# Tuning a minibinder against a DUF2846 protein

The target is a DUF2846 domain-containing protein from Pseudomonadota, possibly just one domain of it.

Target sequence: MFKQLLMAGGLALFMTGCASVPMADSSKDAELKGFEAPSDVAGVYIYRNETLGAAITMDVDVNDKPLGSTAANTYLYTELPEGKHVIKSEAENTSTLEVDVANGRIYYIWQEVKMGIMSARSKLQQVDEVAGQNGVNESKLAVSNY

Our starting design is a 76-residue helical minibinder: SEEEEKEVRKKIKEKFKKYSPFQKIFLEEAIEEGLKKGKSAEEIYKKLKEKVEDEYPDFKKFIKLVKKFLELLEKQ

Computed backbone of the complex, before any changes:
Amino acid sequence: MFKQLLMAGGLALFMTGCASVPMADSSKDAELKGFEAPSDVAGVYIYRNETLGAAITMDVDVNDKPLGSTAANTYLYTELPEGKHVIKSEAENTSTLEVDVANGRIYYIWQEVKMGIMSARSKLQQVDEVAGQNGVNESKLAVSNY
Amino acid sequence: SEEEEKEVRKKIKEKFKKYSPFQKIFLEEAIEEGLKKGKSAEEIYKKLKEKVEDEYPDFKKFIKLVKKFLELLEKQ
């Protein structure tokens, strides 16, 4: 592997393992992967479908209210009333995304992992249905506060 | 060449020491994942470039050097 090719003796010292977050029931995860639009609210998936930065959890807020935290290959789901909402991802940086949602629709937000200095950074991006459903399917549902 | 590979390897080892523990692990994770998936040096470089924001110009230069090293290994 790359470690052995470089003979960089510090590599093993920096492998600390994967962080975890509270995980939701597998039946709820399976249900949400049916991607059925709710009727009276908007469905919102926030997913982190990457292994990079696996030692780092990231907190997610909606309208300054804690929704939950992500680990590698997890996603959060919430339902929001029609209108404008502000999603924040807390990492070494704070990423902020405003979404304007409609009832009966589903929205997919990618929590992209970026390199920081002492920890991971994140970048929130709204993505299309194909990208979003693929990313959520690569992920598992974490517990959300709402 | 073997001599060129050795020179690039030495330069990578020297520069690698300058980065934070997190940055070292992040780089290793990205390269190891790419190699496991059979990605080319170019594909691994493009992924790393997407993950390193413009405010880290020294690290951006470093991942170009890593790309060159991986390319030299592919030709062997």

The site on the target spans a greasy N-terminal helix, a loop around Leu52, and two strands joined by a loop running from Gly116 to Ser119. All structures and binding changes here come from computational prediction, not measurement. Each variant is built on, and compared with, the best design so far, which we call the baseline.

## 1. Y56W and F69W

The binder's Tyr56 rests on target Met115 and Ile117, and its Phe69 on target Leu5 and Leu6. How would you characterise the outcome of two tryptophans?

Predicted binding is about unchanged, so the baseline stays. Trp56 additionally reaches target Gly116 and Arg121, while Trp69 trades Leu6 for Phe2. Polar contacts disappear elsewhere, perhaps offsetting the added packing.

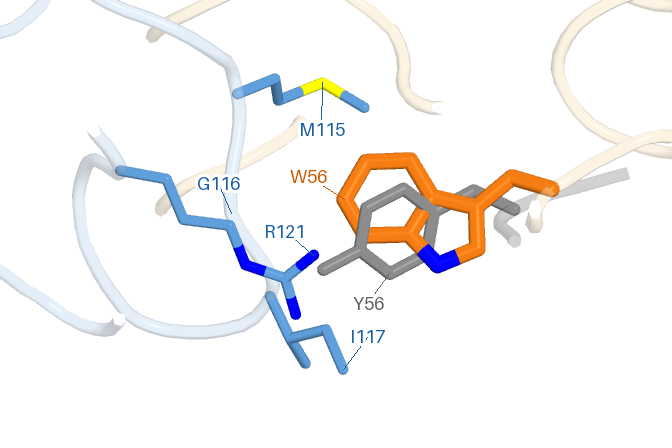
Y56W beside target Met115, Ile117 and Arg121, with the old side chain gray, the new one orange and target residues blue. In every panel, a dashed line is a polar contact in that particular model; the text follows the consensus of the predictions, so the two can differ.

## 2. F22M and E32D

In the binder's second helix, Phe22 lies against target Ile56 and the stretch from Met115 to Ala120; Glu32 has no lasting contact. What do these mutations do to binding?

They weaken predicted binding greatly. Met22 loses target Met115, Gly116 and Ala120, and Asp32 remains unengaged. A flexible chain probably covers this surface less well than a flat ring.

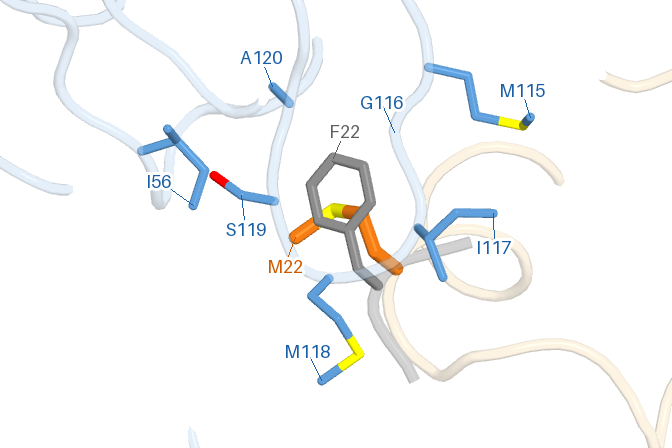
F22M with target Ile56 and Met115 through Ala120.

## 3. E32M and E33L

Next to the idle Glu32, the binder's Glu33 grazes target Thr51 and Leu52. Does making both hydrophobic cost us anything?

No, predicted binding improves, and this becomes the baseline. The binder repositions, with Met32 against target Phe14 and Leu33 brushing Phe14 and Thr51. New nonpolar contact plausibly helps, though neither mutation is tested alone.

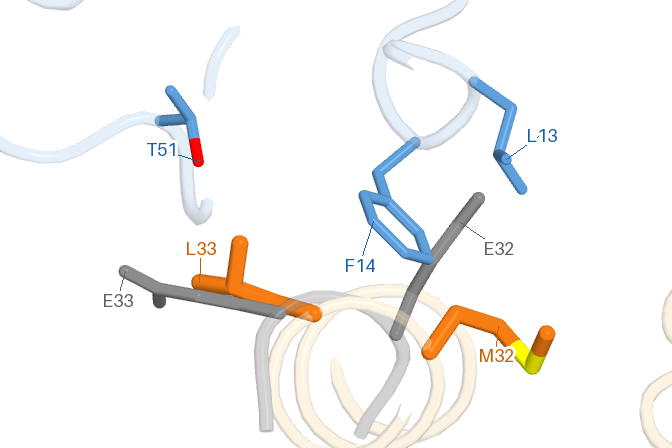
E32M and E33L near target Leu13, Phe14 and Thr51, with the old binder overlaid on the new pose.

## 4. A30L and I44L

The binder's Ala30 now touches target Leu52, and Ile44, in the third helix, touches target Phe2. With leucine at both, does the variant hold on as well?

No, it is predicted to hold far less well. The pose moves; Leu30 still meets target Leu52, but Leu44 loses Phe2. Altered side-chain shape may disturb how the helices sit.

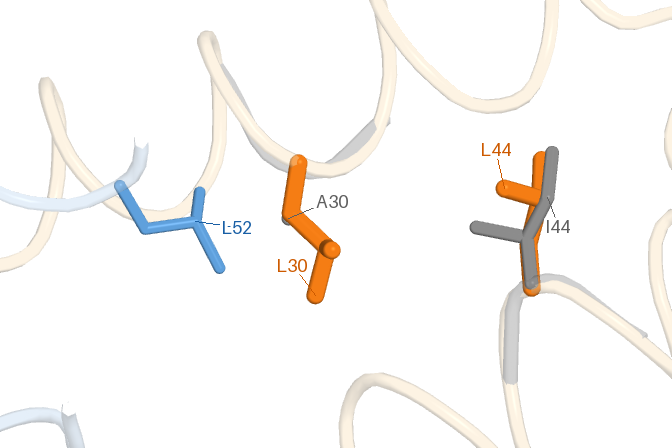
A30L and I44L with target Leu52, the old binder overlaid on the new pose.

## 5. F22Y and L73K

The binder's Phe22 covers target Ile56 and the loop around Met118, while Leu73, in the last helix, contacts target Phe2. Would dropping this variant mean missing a better binder?

No, predicted binding falls steeply. In a shifted pose, Tyr22 loses target Ile56 and Lys73 finds no stable partner. Both mutations bring polarity to greasy surfaces, so either could be responsible.

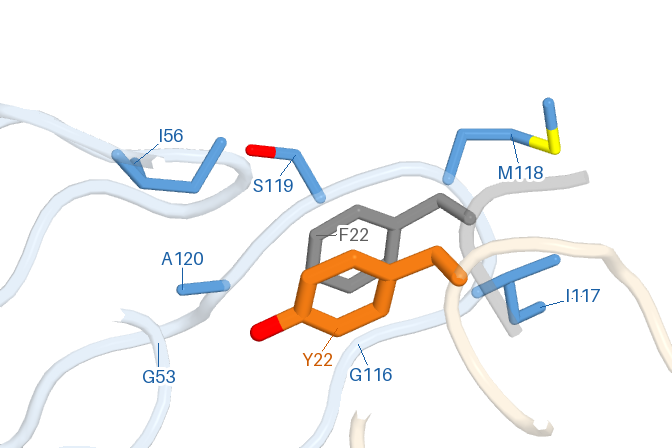
F22Y with target Ile56 and Gly116 through Ala120.

## 6. E50K and E74N

The binder's Glu50 hydrogen-bonds through its backbone to target Lys114, and its Glu74 leans on target Phe2. What outcome do you expect?

Predicted binding is badly impaired, and no reliable bound arrangement emerges. Placing a positive charge near target Lys114 might be unfavorable, but we have no new contacts to check that against.

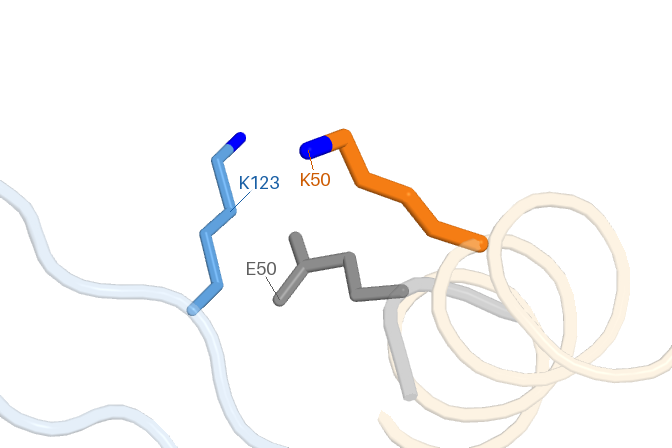
E50K near target Lys123, with the variant overlaid on the earlier design's pose.

## 7. S1A and K51G

The binder's Ser1 has no regular partner. Its Lys51 forms salt bridges with target Glu50 and Glu112, lies against Leu52, and hydrogen-bonds to the backbone of Val113 and Met115. What happens to binding?

It weakens sharply in the prediction. Ala1 stays unengaged, and Gly51 keeps only the backbone bond to target Met115. Binder Lys47 picks up target Glu50, but apparently cannot replace a lysine that combines charge pairing with packing.

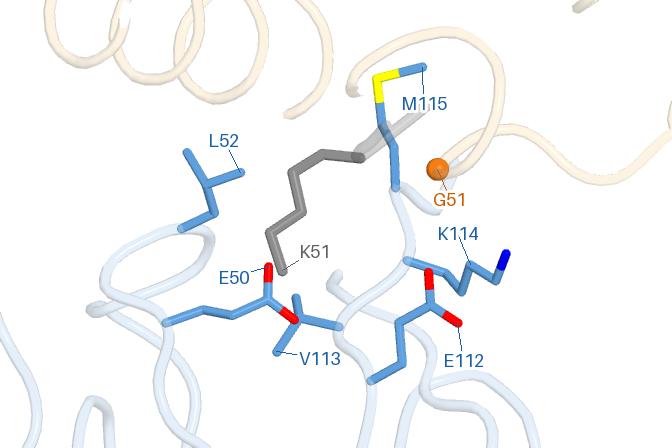
K51G with target Glu50, Leu52 and Glu112 through Met115.

## 8. E4F and Q23K

Glu4, in the binder's first helix, skims target Leu5 and Leu6; its Gln23 sits against target Met115 and Ile117. Do these mutations cost us anything?

Yes, a great deal of predicted binding. Phe4 packs against target Leu5, and Lys23 keeps Met115 while swapping its Ile117 packing for a backbone hydrogen bond. Binder Ala30 loses target Leu52. Charge beside a greasy loop may be costly, though these contacts hardly explain so large a drop.

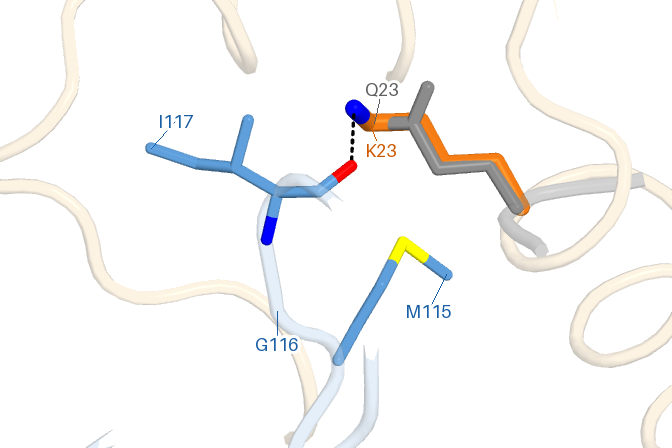
Q23K with target Met115, Gly116 and Ile117.

## 9. E5K and F22W

The binder's Glu5 brushes target Gly9 and Leu13, and its Phe22 covers the loop around target Met118. Does this variant hold on as well as the baseline?

No, its modelled hold is far weaker. Lys5 makes no lasting contact, yet Trp22 adds target Gly53, Ile117 and a hydrogen bond to the Ser119 backbone. Those gains don't explain the result; perhaps the larger ring forces the accompanying shift in pose.

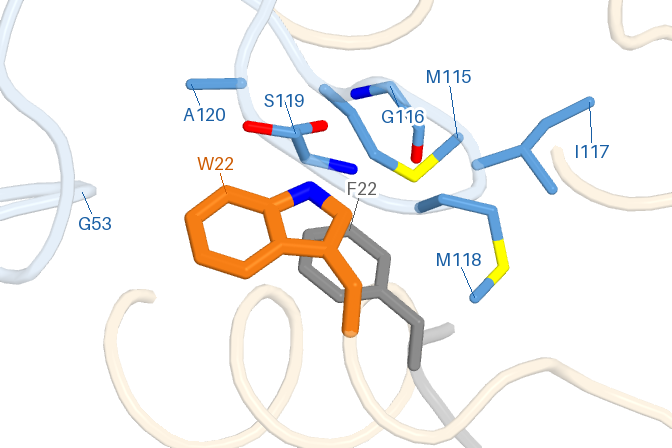
F22W with target Gly53 and Met115 through Ala120, the old binder overlaid on the new pose.

## 10. A30L and L33Y

The binder's Ala30 contacts target Leu52, and its Leu33 lightly meets target Phe14 and Thr51. Would skipping this variant mean missing a better binder?

No, predicted binding declines. Leu30 gains no partner beyond target Leu52, and Tyr33 has no stable contact. The added bulk seems to buy nothing locally, despite new contacts elsewhere.

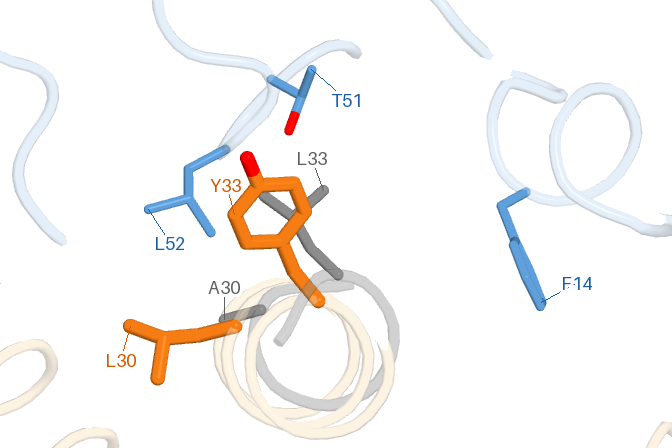
A30L and L33Y with target Phe14, Thr51 and Leu52.

## 11. F22T and L35I

The binder's Phe22 lies on target Ile56 and the Met118 loop, and its Leu35 on target Phe2. How does binding fare with β-branched residues at both?

It is predicted to suffer severely, with no trustworthy pose. Threonine is probably too small to replace the ring, and β-branching tends to destabilise helices.

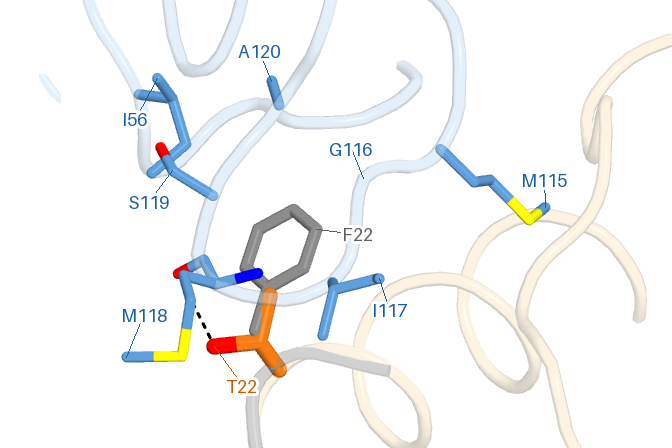
F22T with target Ile56 and Met115 through Ala120.

## 12. E4D and E74L

The binder's Glu4 skims target Leu5 and Leu6, while its Glu74 rests on target Phe2. What do these mutations do to binding?

They weaken it in the model. The binder shifts: Asp4 meets target Leu5, Leu74 loses Phe2, and binder Tyr56 loses target Ile117. That rearrangement may matter more than either side chain's own contacts.

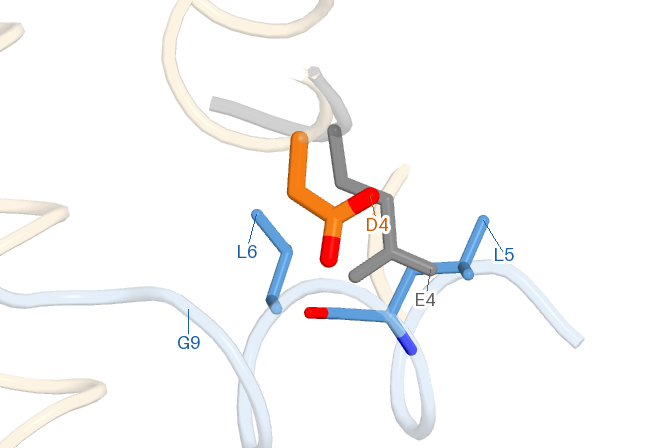
E4D with target Leu5, Leu6 and Gly9.

## 13. L33E and Y56F

The binder's Leu33 grazes target Phe14 and Thr51, and its Tyr56 packs against target Met115 and Ile117. Does restoring the glutamate and removing the hydroxyl cost us anything?

No, predicted binding rises, and we adopt this as the baseline. In a new pose, Glu33 hydrogen-bonds to target Thr51 and Phe56 adds Gly116. Binder Gln23 and Glu29 gain bonds to the backbone of target Gly116 and Ala54, respectively. Each mutation plausibly suits its surroundings, one polar and one greasy, but we cannot divide the credit.

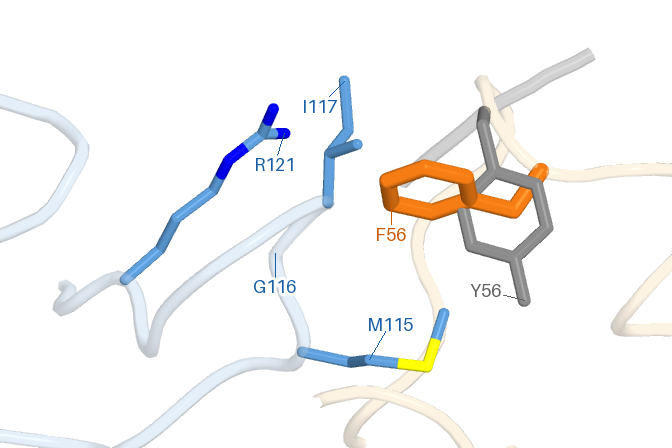
Y56F with target Met115, Gly116, Ile117 and Arg121, the old binder overlaid on the new pose.

## 14. K13Q and A30I

The binder's Lys13 only just reaches target Ala8, as Ala30 now does target Leu52. Does this variant hold on as well?

No, its predicted hold is weaker. Gln13 packs against target Gly9 and Ile30 against Leu52, but binder Phe22 loses target Met115 and binder Glu29 loses its Ala54 bond. Bulk at position 30 may nudge its neighbors out of place.

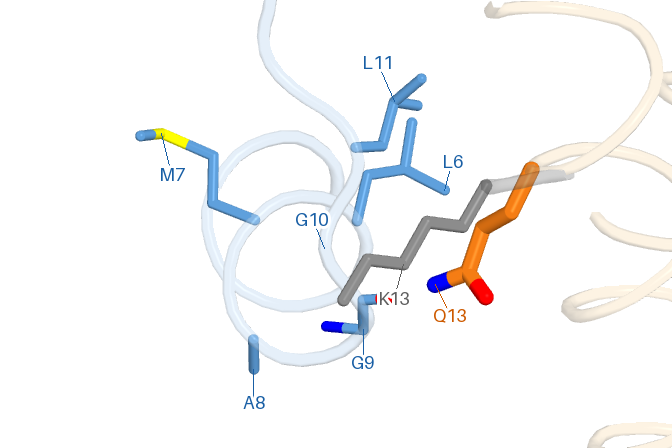
K13Q with target Leu6 through Leu11.

## 15. K6E and E53D

The binder's Lys6 has no steady partner, and its loop residue Glu53 lies against target Lys114. Would leaving this variant out mean missing a better binder?

No, predicted binding is about the same, and the baseline stands. Glu6 remains free, while Asp53 forms a salt bridge with target Lys114. Such a pair may gain little when it competes with water.

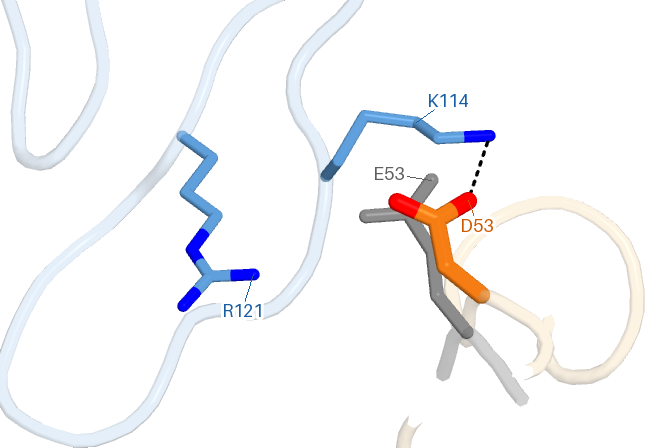
E53D with target Lys114 and Arg121.

## 16. E55K and F69W

The binder's Glu55 pairs with target Arg121, and its Phe69 touches target Gln4 and Leu5. How would you characterise this outcome?

Predicted binding is impaired. Lys55 puts positive charge beside target Arg121, and Trp69 moves to Met7 as the pose changes. Binder Glu29 also loses its hydrogen bonds. Repulsion is the likelier cause, since F69W is tolerated in variant 1, albeit in a different background.

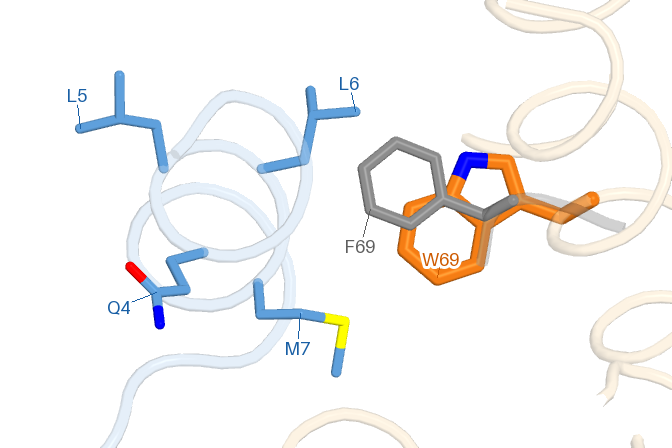
F69W with target Gln4 through Met7.

## 17. A30G and F59Q

The binder's Ala30 grazes target Leu52, and Phe59, in the last helix, packs against target Met115. What do these mutations do to binding?

They greatly weaken predicted binding. Gly30 still grazes target Leu52, but Gln59 merely brushes Met115 through Ile117, and the shifted pose loses hydrogen bonds to target Gly116 and Ala54. Lost aromatic packing and a glycine-loosened helix could both contribute.

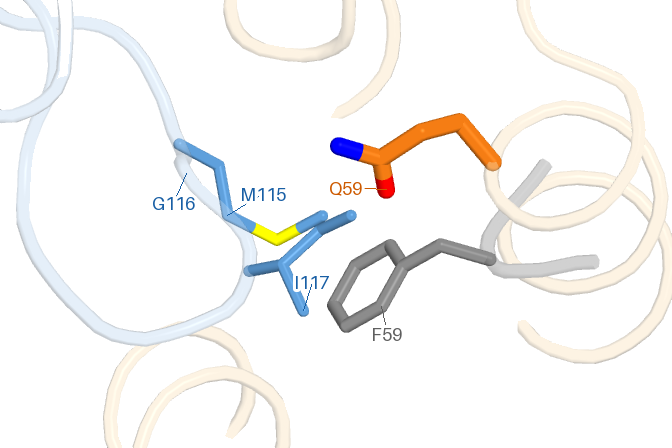
F59Q with target Met115, Gly116 and Ile117, the old binder overlaid on the new pose.

## 18. R9L and S20P

The binder's Arg9 skims target Gln4, and its loop residue Ser20 hydrogen-bonds to the backbone of target Ile117. Do these mutations cost us anything?

No, predicted binding holds about level, so the baseline stays. Leu9 is unengaged, and Pro20 only brushes target Ile117 and Met118. The lost hydrogen bond may be dispensable, or offset by a new salt bridge between binder Glu53 and target Arg121.

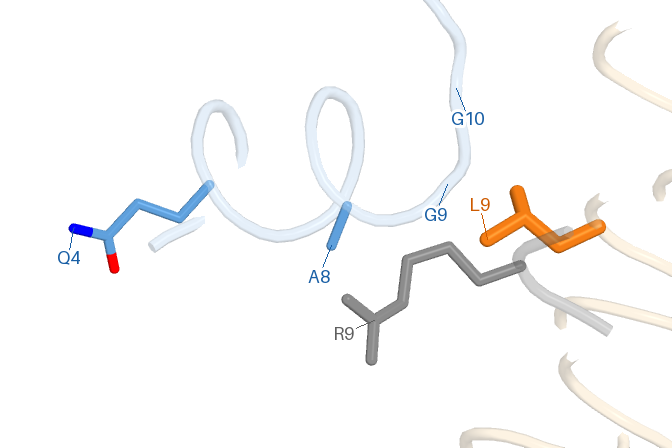
R9L with target Gln4, Ala8, Gly9 and Gly10.

## What this target wants

The best design is variant 13: SEEEEKEVRKKIKEKFKKYSPFQKIFLEEAIMEGLKKGKSAEEIYKKLKEKVEDEFPDFKKFIKLVKKFLELLEKQ

It differs from the start only by E32M and Y56F, since position 33 returns to glutamate. Its predicted binding is far better than the start's, with a confidently modelled interface in which Met32 now rests on target Phe2.

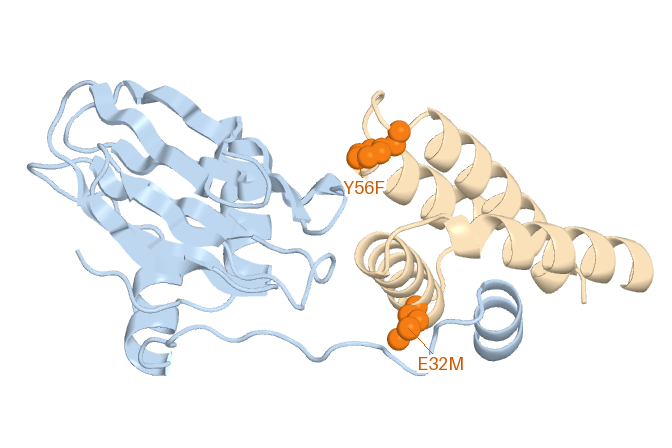
The final complex, with the target pale blue, the binder pale orange and side chains that differ from the start as orange spheres.

The predictions favor a hydrophobic cluster around target Met115 and the following loop, supplied by binder Phe22, Phe26, Val52, Phe56 and Phe59. Position 22 appears to need phenylalanine's size and shape: every variant replacing it fares far worse, though each carries a second mutation. Binder Met32, Phe69 and Leu73 offer nonpolar cover to the target's N-terminal helix.

Around that packing, the predictions favor matched polar groups: binder Lys51 between target Glu50 and Glu112, Glu55 facing target Arg121, Glu33 at target Thr51, and Gln23 and Glu29 bonding to the target's backbone. They disfavor variants with lysine at binder positions 23, 50, 55 or 73, a polar residue at 59, or anything tried in place of Ala30.